Biochemist: A phenylalanine sits on a helix beside an exposed strand in our target, an LLM class flavin-dependent oxidoreductase from Kribbella solani. The target sequence is: MSSRPVELTHLSTTLVGKDHRAVEQLVQGLRPRNANPATYAAAVNAGTVDDQIRRFRELSEAGVAEVMISLPDLETLDSVAEVISAFRM

The starting minibinder, 71 residues long, is: DLKFRFSVQIPLKGPVPSKPVTKKELKNYLSPEDYKDAMKVVNKLIKVTGSEDKIRIFLNKKSNTFRVDVQ

Predicted structure:
């Protein structure tokens, strides 16, 4: 029998913008032509830096130990770094 | 306290090792433009963690992904 629990890892596509306008522009630019905008935004967890911090905090409170972040766009890297910094302090 | 791993879809050249790669080795598996982009991710994560020793870089040719694990 296994004597060690497996660490819970959550896979999260994360589309982050610095504010609501930036998020909206990212959704418009990355969305497949035939995809519903709201459905696409939900699938990629579109949100501001503050939205993502809140979401990851909720995951941690639910018992998630590790998040695998899938970045749909590298131009948002500074915003993603800001989100992660909230969990390093 | 959450740990983070990052996955980026990126075309990889040739076979890749299954073990972690160094920043120098990473150059061998990417176009010059893609290497520049990958190094933006690596360098940002080093800055966020404060130490190069807290990251490990993996490549997966089957999925064409570049993955960075943050300690």
């Amino acid at each position: 029998m296994s004597s060690r629990p497996v660490e819970l890892t959550h896979l999260s596509t994360t589309l982050v913008g610095k504010d609501h306008r930036a998020v909206e522009q990212l959704v418009q630019g990355l969305r497949p032509r035939n995809a519903n905008p709201a459905t696409y935004a939900a699938a990629v967890n579109a949100g501001t830096v503050d939205d993502q911090i809140r979401r990851f905090r909720e995951l941690s409170e639910a018992g998630v130990a590790e998040v695998m972040i899938s970045l749909p766009d590298l131009e948002t890297l500074d915003s993603v770094a800001e989100v992660i910094s909230a969990f390093r302090m | 306290d959450l740990k983070f791993r990052f996955s980026v879809q990126i075309p990889l050249k040739g076979p890749v090792p299954s073990k972690p790669v160094t920043k120098k080795e990473l150059k061998n598996y990417l176009s010059p433009e893609d290497y520049k982009d990958a190094m933006k991710v690596v360098n940002k994560l080093i800055k966020v963690t404060g130490s190069e020793d807290k990251i490990r870089i993996f490549l997966n040719k089957k999925s064409n992904t570049f993955r960075v694990d943050v300690q």

How do they meet?

Structural biologist: The structures and binding outcomes here all come from computational prediction, not measurement. That phenylalanine, target Phe56, touches the binder's opening loop. The binder's first strand pairs with the target's strand, while its second helix lies against target Leu74, Leu77, Ala81 and Ile84.

Biochemist: Is predicted binding stronger or weaker for the binder mutant p.Phe4Glu?

Structural biologist: Stronger, so it becomes the current lead. In the opening loop, phenylalanine lies against target Phe56, Val67, Ile69, Ile84 and Phe87. Glutamate keeps Phe56 and Val67 and hydrogen-bonds to the target's Ser60 backbone. The binder shifts: its Phe6 reaches Phe56, its Arg5 forms a salt bridge with target Glu7, and its Leu2 loses contacts. The gain may reflect this whole rearrangement.

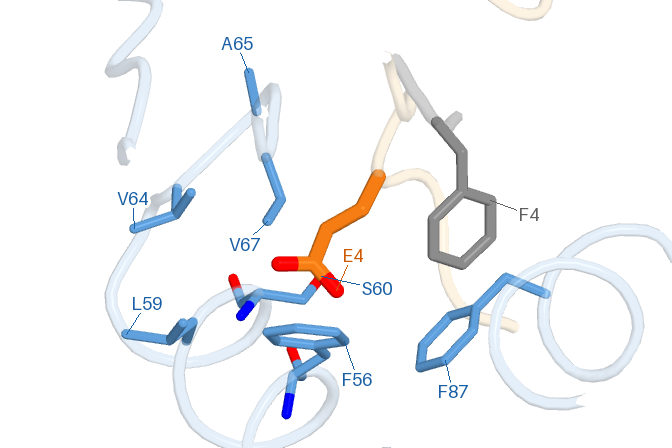
p.Phe4Glu near target Phe56, Ser60 and Val67, with the old binder overlaid on the new pose, old side chain gray, new orange and target residues blue. Only one of the repeated predictions is pictured each time, with dashes for its possible hydrogen bonds; the text goes by what most predictions agree on, which may be fewer bonds.

Biochemist: Is p.Asn60Asp predicted to improve on the current lead?

Structural biologist: No, it is roughly equal. Neither side chain at this second-strand position touches the target consistently, so asparagine stays.

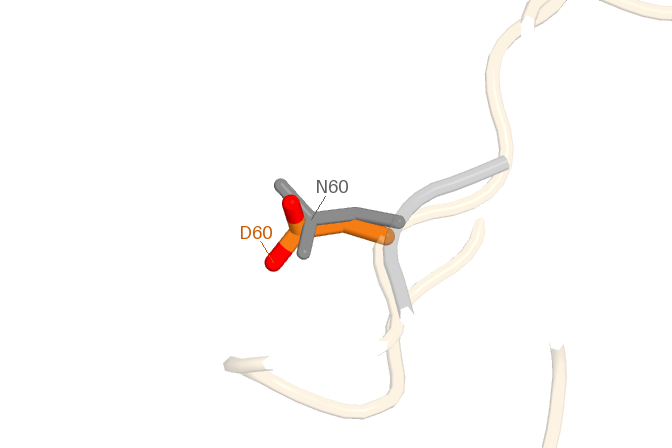
p.Asn60Asp, with no target residue close enough to draw.

Biochemist: Does p.Val8Phe improve modelled binding?

Structural biologist: No, it makes it worse. This first-strand valine touches target Leu71, and phenylalanine adds Ile69, Val80 and Ile84. More contact need not mean a better fit; the ring may be too bulky beside the paired strands.

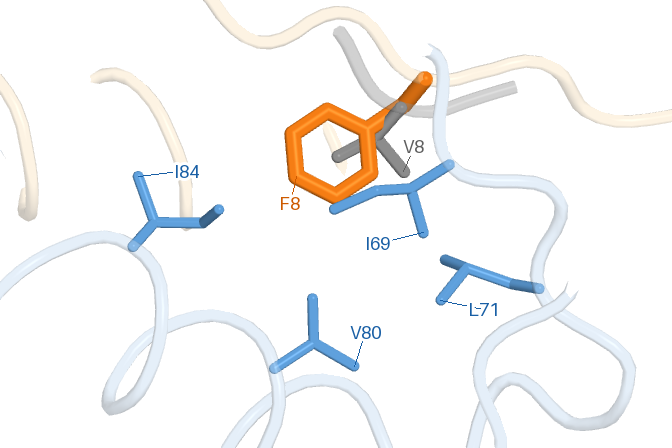
p.Val8Phe among target Ile69, Leu71, Val80 and Ile84.

Biochemist: What is the expected outcome of p.Lys54Trp?

Structural biologist: Likely comparable to the current lead. This loop lysine sits near target Arg88, another positive charge. Tryptophan removes that pairing but only grazes the arginine, and is not kept.

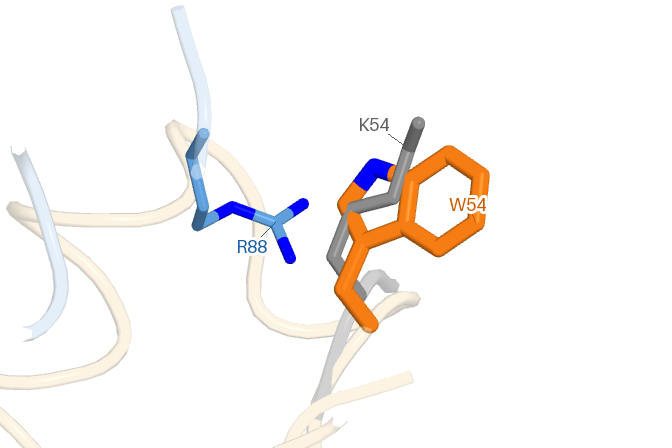
p.Lys54Trp beside target Arg88.

Biochemist: Does p.Phe6Trp make the binder stick better in the prediction?

Structural biologist: No, it stays roughly where it was. From the first strand, either ring contacts target Phe56, Val67, Ile69, Ile84 and Phe87. The larger ring finds no new partner, and binder Glu4 stops resting against target Ser60. Phenylalanine stays.

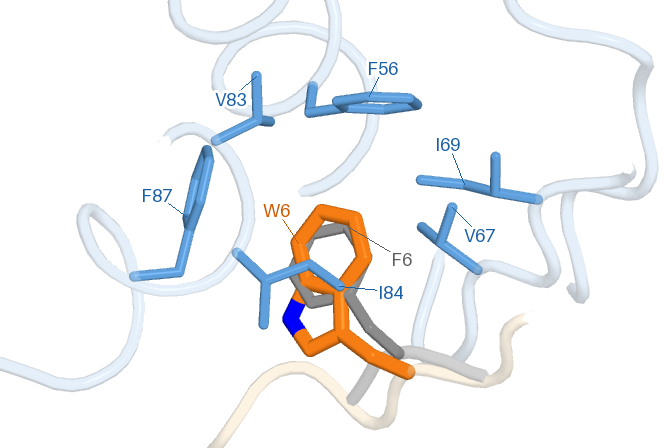
p.Phe6Trp among target Phe56, Val67, Ile69, Ile84 and Phe87.

Biochemist: Compared with the current lead, has predicted binding improved with p.Lys54Asp?

Structural biologist: No, it is on a par, so lysine remains. Aspartate turns the like-charge pairing with target Arg88 into a salt bridge. Such bridges can earn little when water competes for the charges, which may apply here.

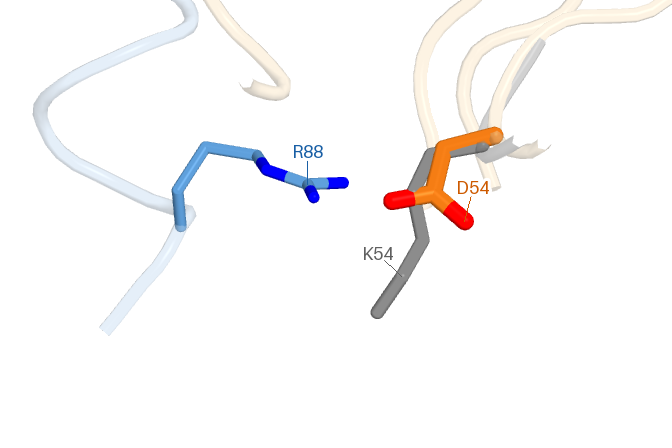
p.Lys54Asp beside target Arg88.

Biochemist: Stronger or weaker for p.Lys40Tyr?

Structural biologist: Weaker, by prediction. This second-helix lysine touches target Leu74, and tyrosine reaches Leu77 as well. The contacts do not explain the decline.

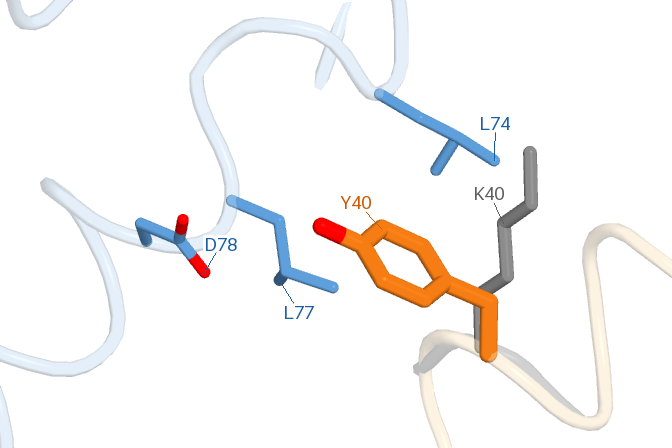
p.Lys40Tyr near target Leu74, Leu77 and Asp78.

Biochemist: Is p.Leu45Ala predicted to be an improvement?

Structural biologist: No, a large step backward. Leucine, in the second helix, only brushes target Ile84, yet the alanine mutant cannot be placed reliably on the target. Perhaps leucine supports the binder's own fold.

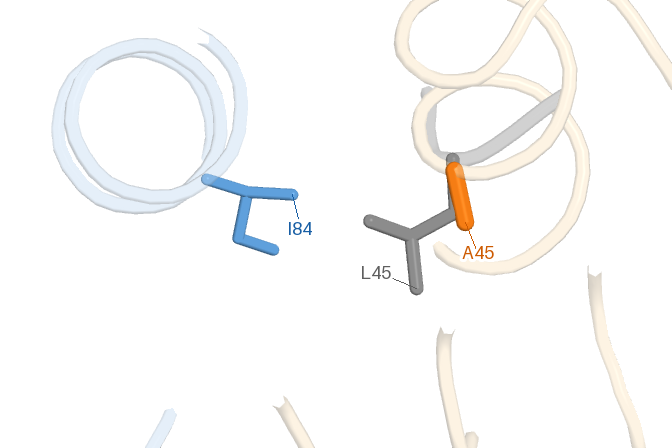
p.Leu45Ala near target Ile84.

Biochemist: Does p.Glu4Asn improve computed binding?

Structural biologist: No, it is roughly neutral. Asparagine trades glutamate's contacts with target Phe56, Ser60 and Val67 for a hydrogen bond to Arg88, while binder Ile10 reaches target Leu74. Glutamate stays, though its charge seems dispensable.

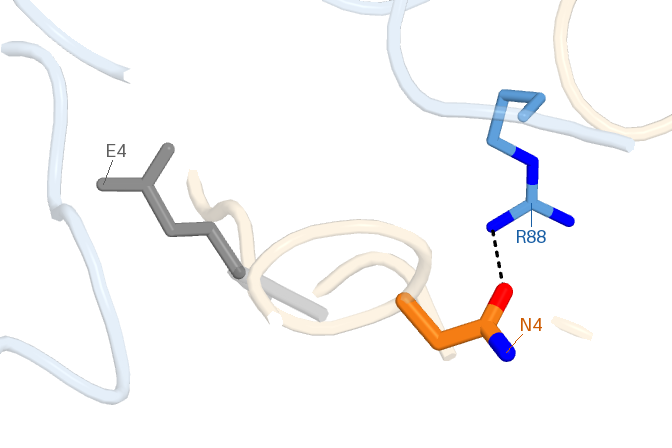
p.Glu4Asn near target Arg88, with the old binder overlaid on the new pose.

Biochemist: What outcome is expected for p.Lys3Ile?

Structural biologist: Likely improved, and it joins the current lead. This loop lysine only skims target Ser60 and Ala65. Isoleucine settles against target Ser60, Val67 and Phe87, with a backbone hydrogen bond to Arg88; a branched hydrocarbon plausibly suits that largely nonpolar patch. Binder Glu4 gains backbone pairing with target Ala65, although binder Arg5 loses its bridge to target Glu7.

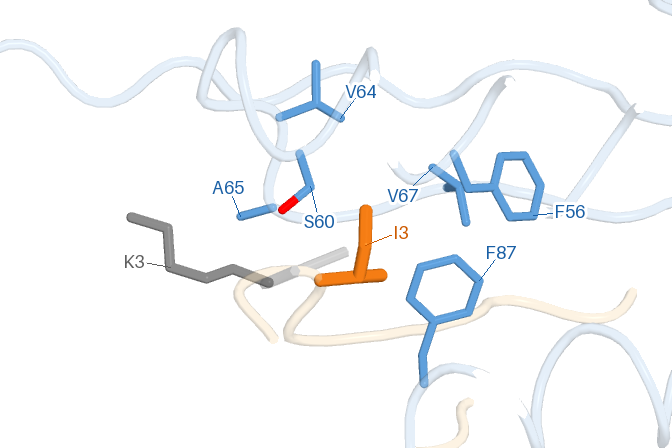
p.Lys3Ile near target Ser60, Val67 and Phe87, with the old binder overlaid on the new pose.

Biochemist: Is p.Leu2Gln expected to make the binder stick better?

Structural biologist: No, about the same. This loop leucine lightly touches target Ser60, Val64 and Ala65. The mutant makes a backbone hydrogen bond to Ser60 without evident benefit, so leucine stays.

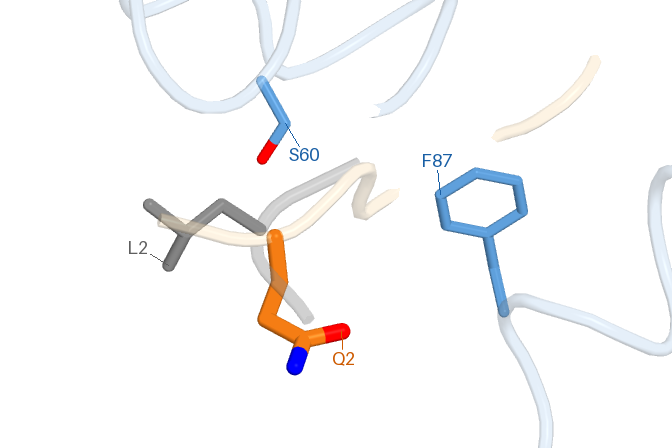
p.Leu2Gln near target Ser60 and Phe87.

Biochemist: Against the current lead, has modelled binding improved with p.Arg5Met?

Structural biologist: No, it is on a par. Methionine loses the salt bridge to target Glu66 but still leans on that residue and keeps the backbone bonds to Ala65 and Val67. Binder Phe6 also regains target Ile69. Strand pairing may matter more than charge here; arginine stays.

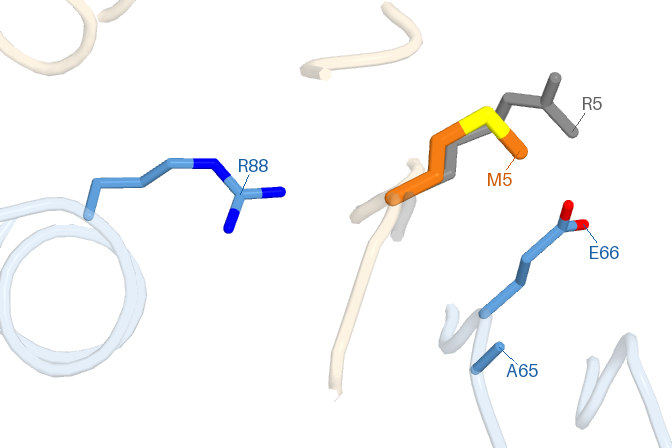
p.Arg5Met near target Ala65, Glu66 and Arg88.

Biochemist: Which word fits p.Ile3Asp, stronger or weaker?

Structural biologist: Weaker, in the prediction. Aspartate gives up isoleucine's contacts with target Ser60, Val67, Phe87 and Arg88 and scarcely reaches Ala65. Neighboring contacts rearrange, with binder Glu4 losing its backbone bonds. Both charged residues tried here trail isoleucine, suggesting a nonpolar preference.

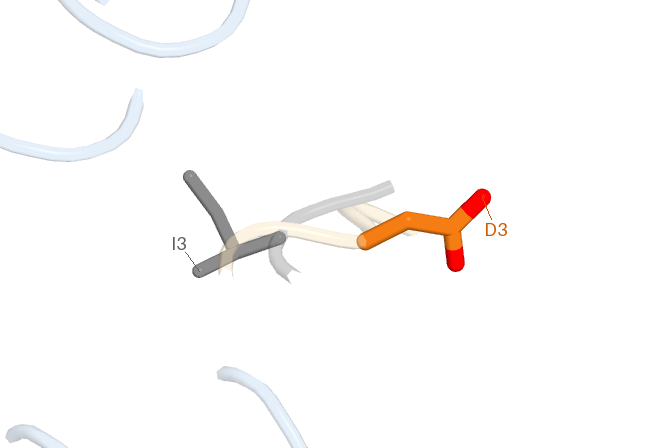
p.Ile3Asp, with the old binder overlaid on the new pose and no target residue close enough to draw.

Biochemist: Is p.Val8Tyr predicted to improve on the current lead?

Structural biologist: No, it is far worse. Valine now touches target Leu71 and Val80, whereas tyrosine meets Leu71, Asp73 and Leu74. The binder moves, and its Ile3 loses target Ser60, Val67 and Arg88. As with phenylalanine, an aromatic ring seems too large here.

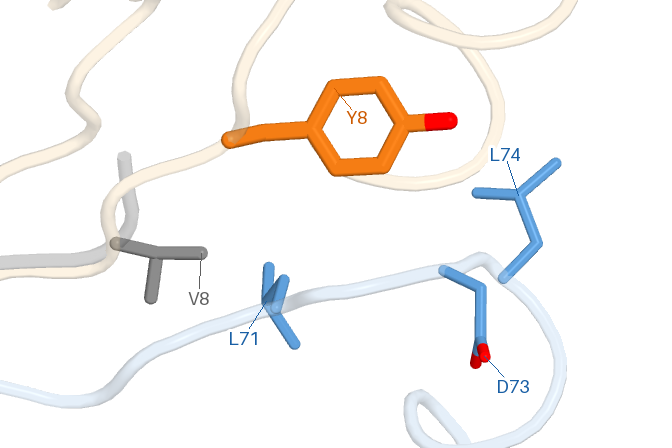
p.Val8Tyr near target Leu71, Asp73 and Leu74, with the old binder overlaid on the new pose.

Biochemist: Does p.Gln9Tyr improve predicted binding?

Structural biologist: Yes, and the current lead takes this mutation. Both first-strand residues lie against target Met68 and form backbone bonds with Ile69 and Leu71, while binder Ser7 loses its Met68 contact. An aromatic face may cover methionine better, but the contacts alone do not explain the gain.

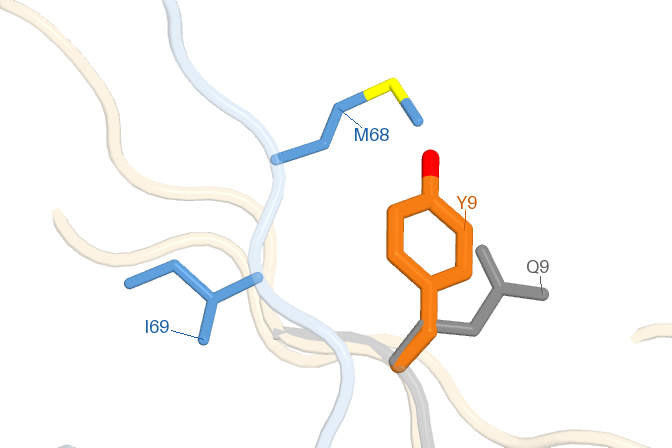
p.Gln9Tyr beside target Met68 and Ile69.

Biochemist: What is the expected binding outcome of p.Lys44Leu?

Structural biologist: Likely impaired, and severely. From the second helix, lysine lies along target Leu77, Asp78 and Ala81 and forms a salt bridge with Asp78. Leucine keeps only Leu77 and Ala81. Among other shifts, binder Val8 loses target Val80 and binder Pro11 loses target Pro72. Lysine's charged tip may help hold the helix in position.

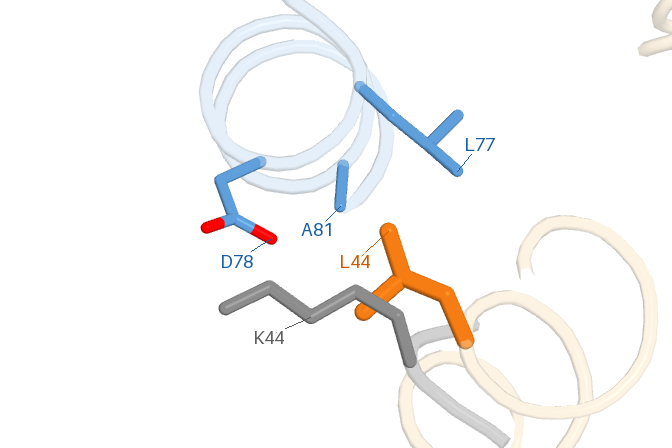
p.Lys44Leu near target Leu77, Asp78 and Ala81.

Biochemist: Which design comes out best overall?

Structural biologist: The one carrying p.Lys3Ile+p.Phe4Glu+p.Gln9Tyr, which is predicted to bind far better than the start, with a confidently modelled interface. Its sequence is: DLIERFSVYIPLKGPVPSKPVTKKELKNYLSPEDYKDAMKVVNKLIKVTGSEDKIRIFLNKKSNTFRVDVQ

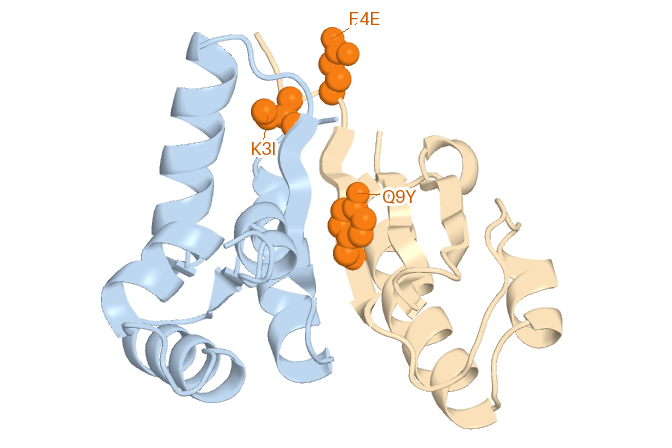
The final complex, target pale blue and binder pale orange, with the side chains of p.Lys3Ile+p.Phe4Glu+p.Gln9Tyr as orange spheres.

Biochemist: So what does this target want from a binder?

Structural biologist: The predictions favor a strand whose positions 5, 7 and 9 pair with the backbone of target Ala65, Val67, Ile69 and Leu71. Around it, they favor nonpolar isoleucine at binder position 3 against target Val67, a polar residue at 4, an aromatic at 6 against target Phe56, Ile84 and Phe87, compact valine at 8, and tyrosine at 9 over target Met68. On the binder's helix, they favor keeping Leu45, and Lys44 opposite target Asp78.

The mutations tried at binder positions 2, 5, 54 and 60 make little predicted difference. What the predictions disfavor in the binder is charge at 3, aromatic bulk at 8, tyrosine at 40, leucine in place of lysine at 44, and trimming 45 to alanine.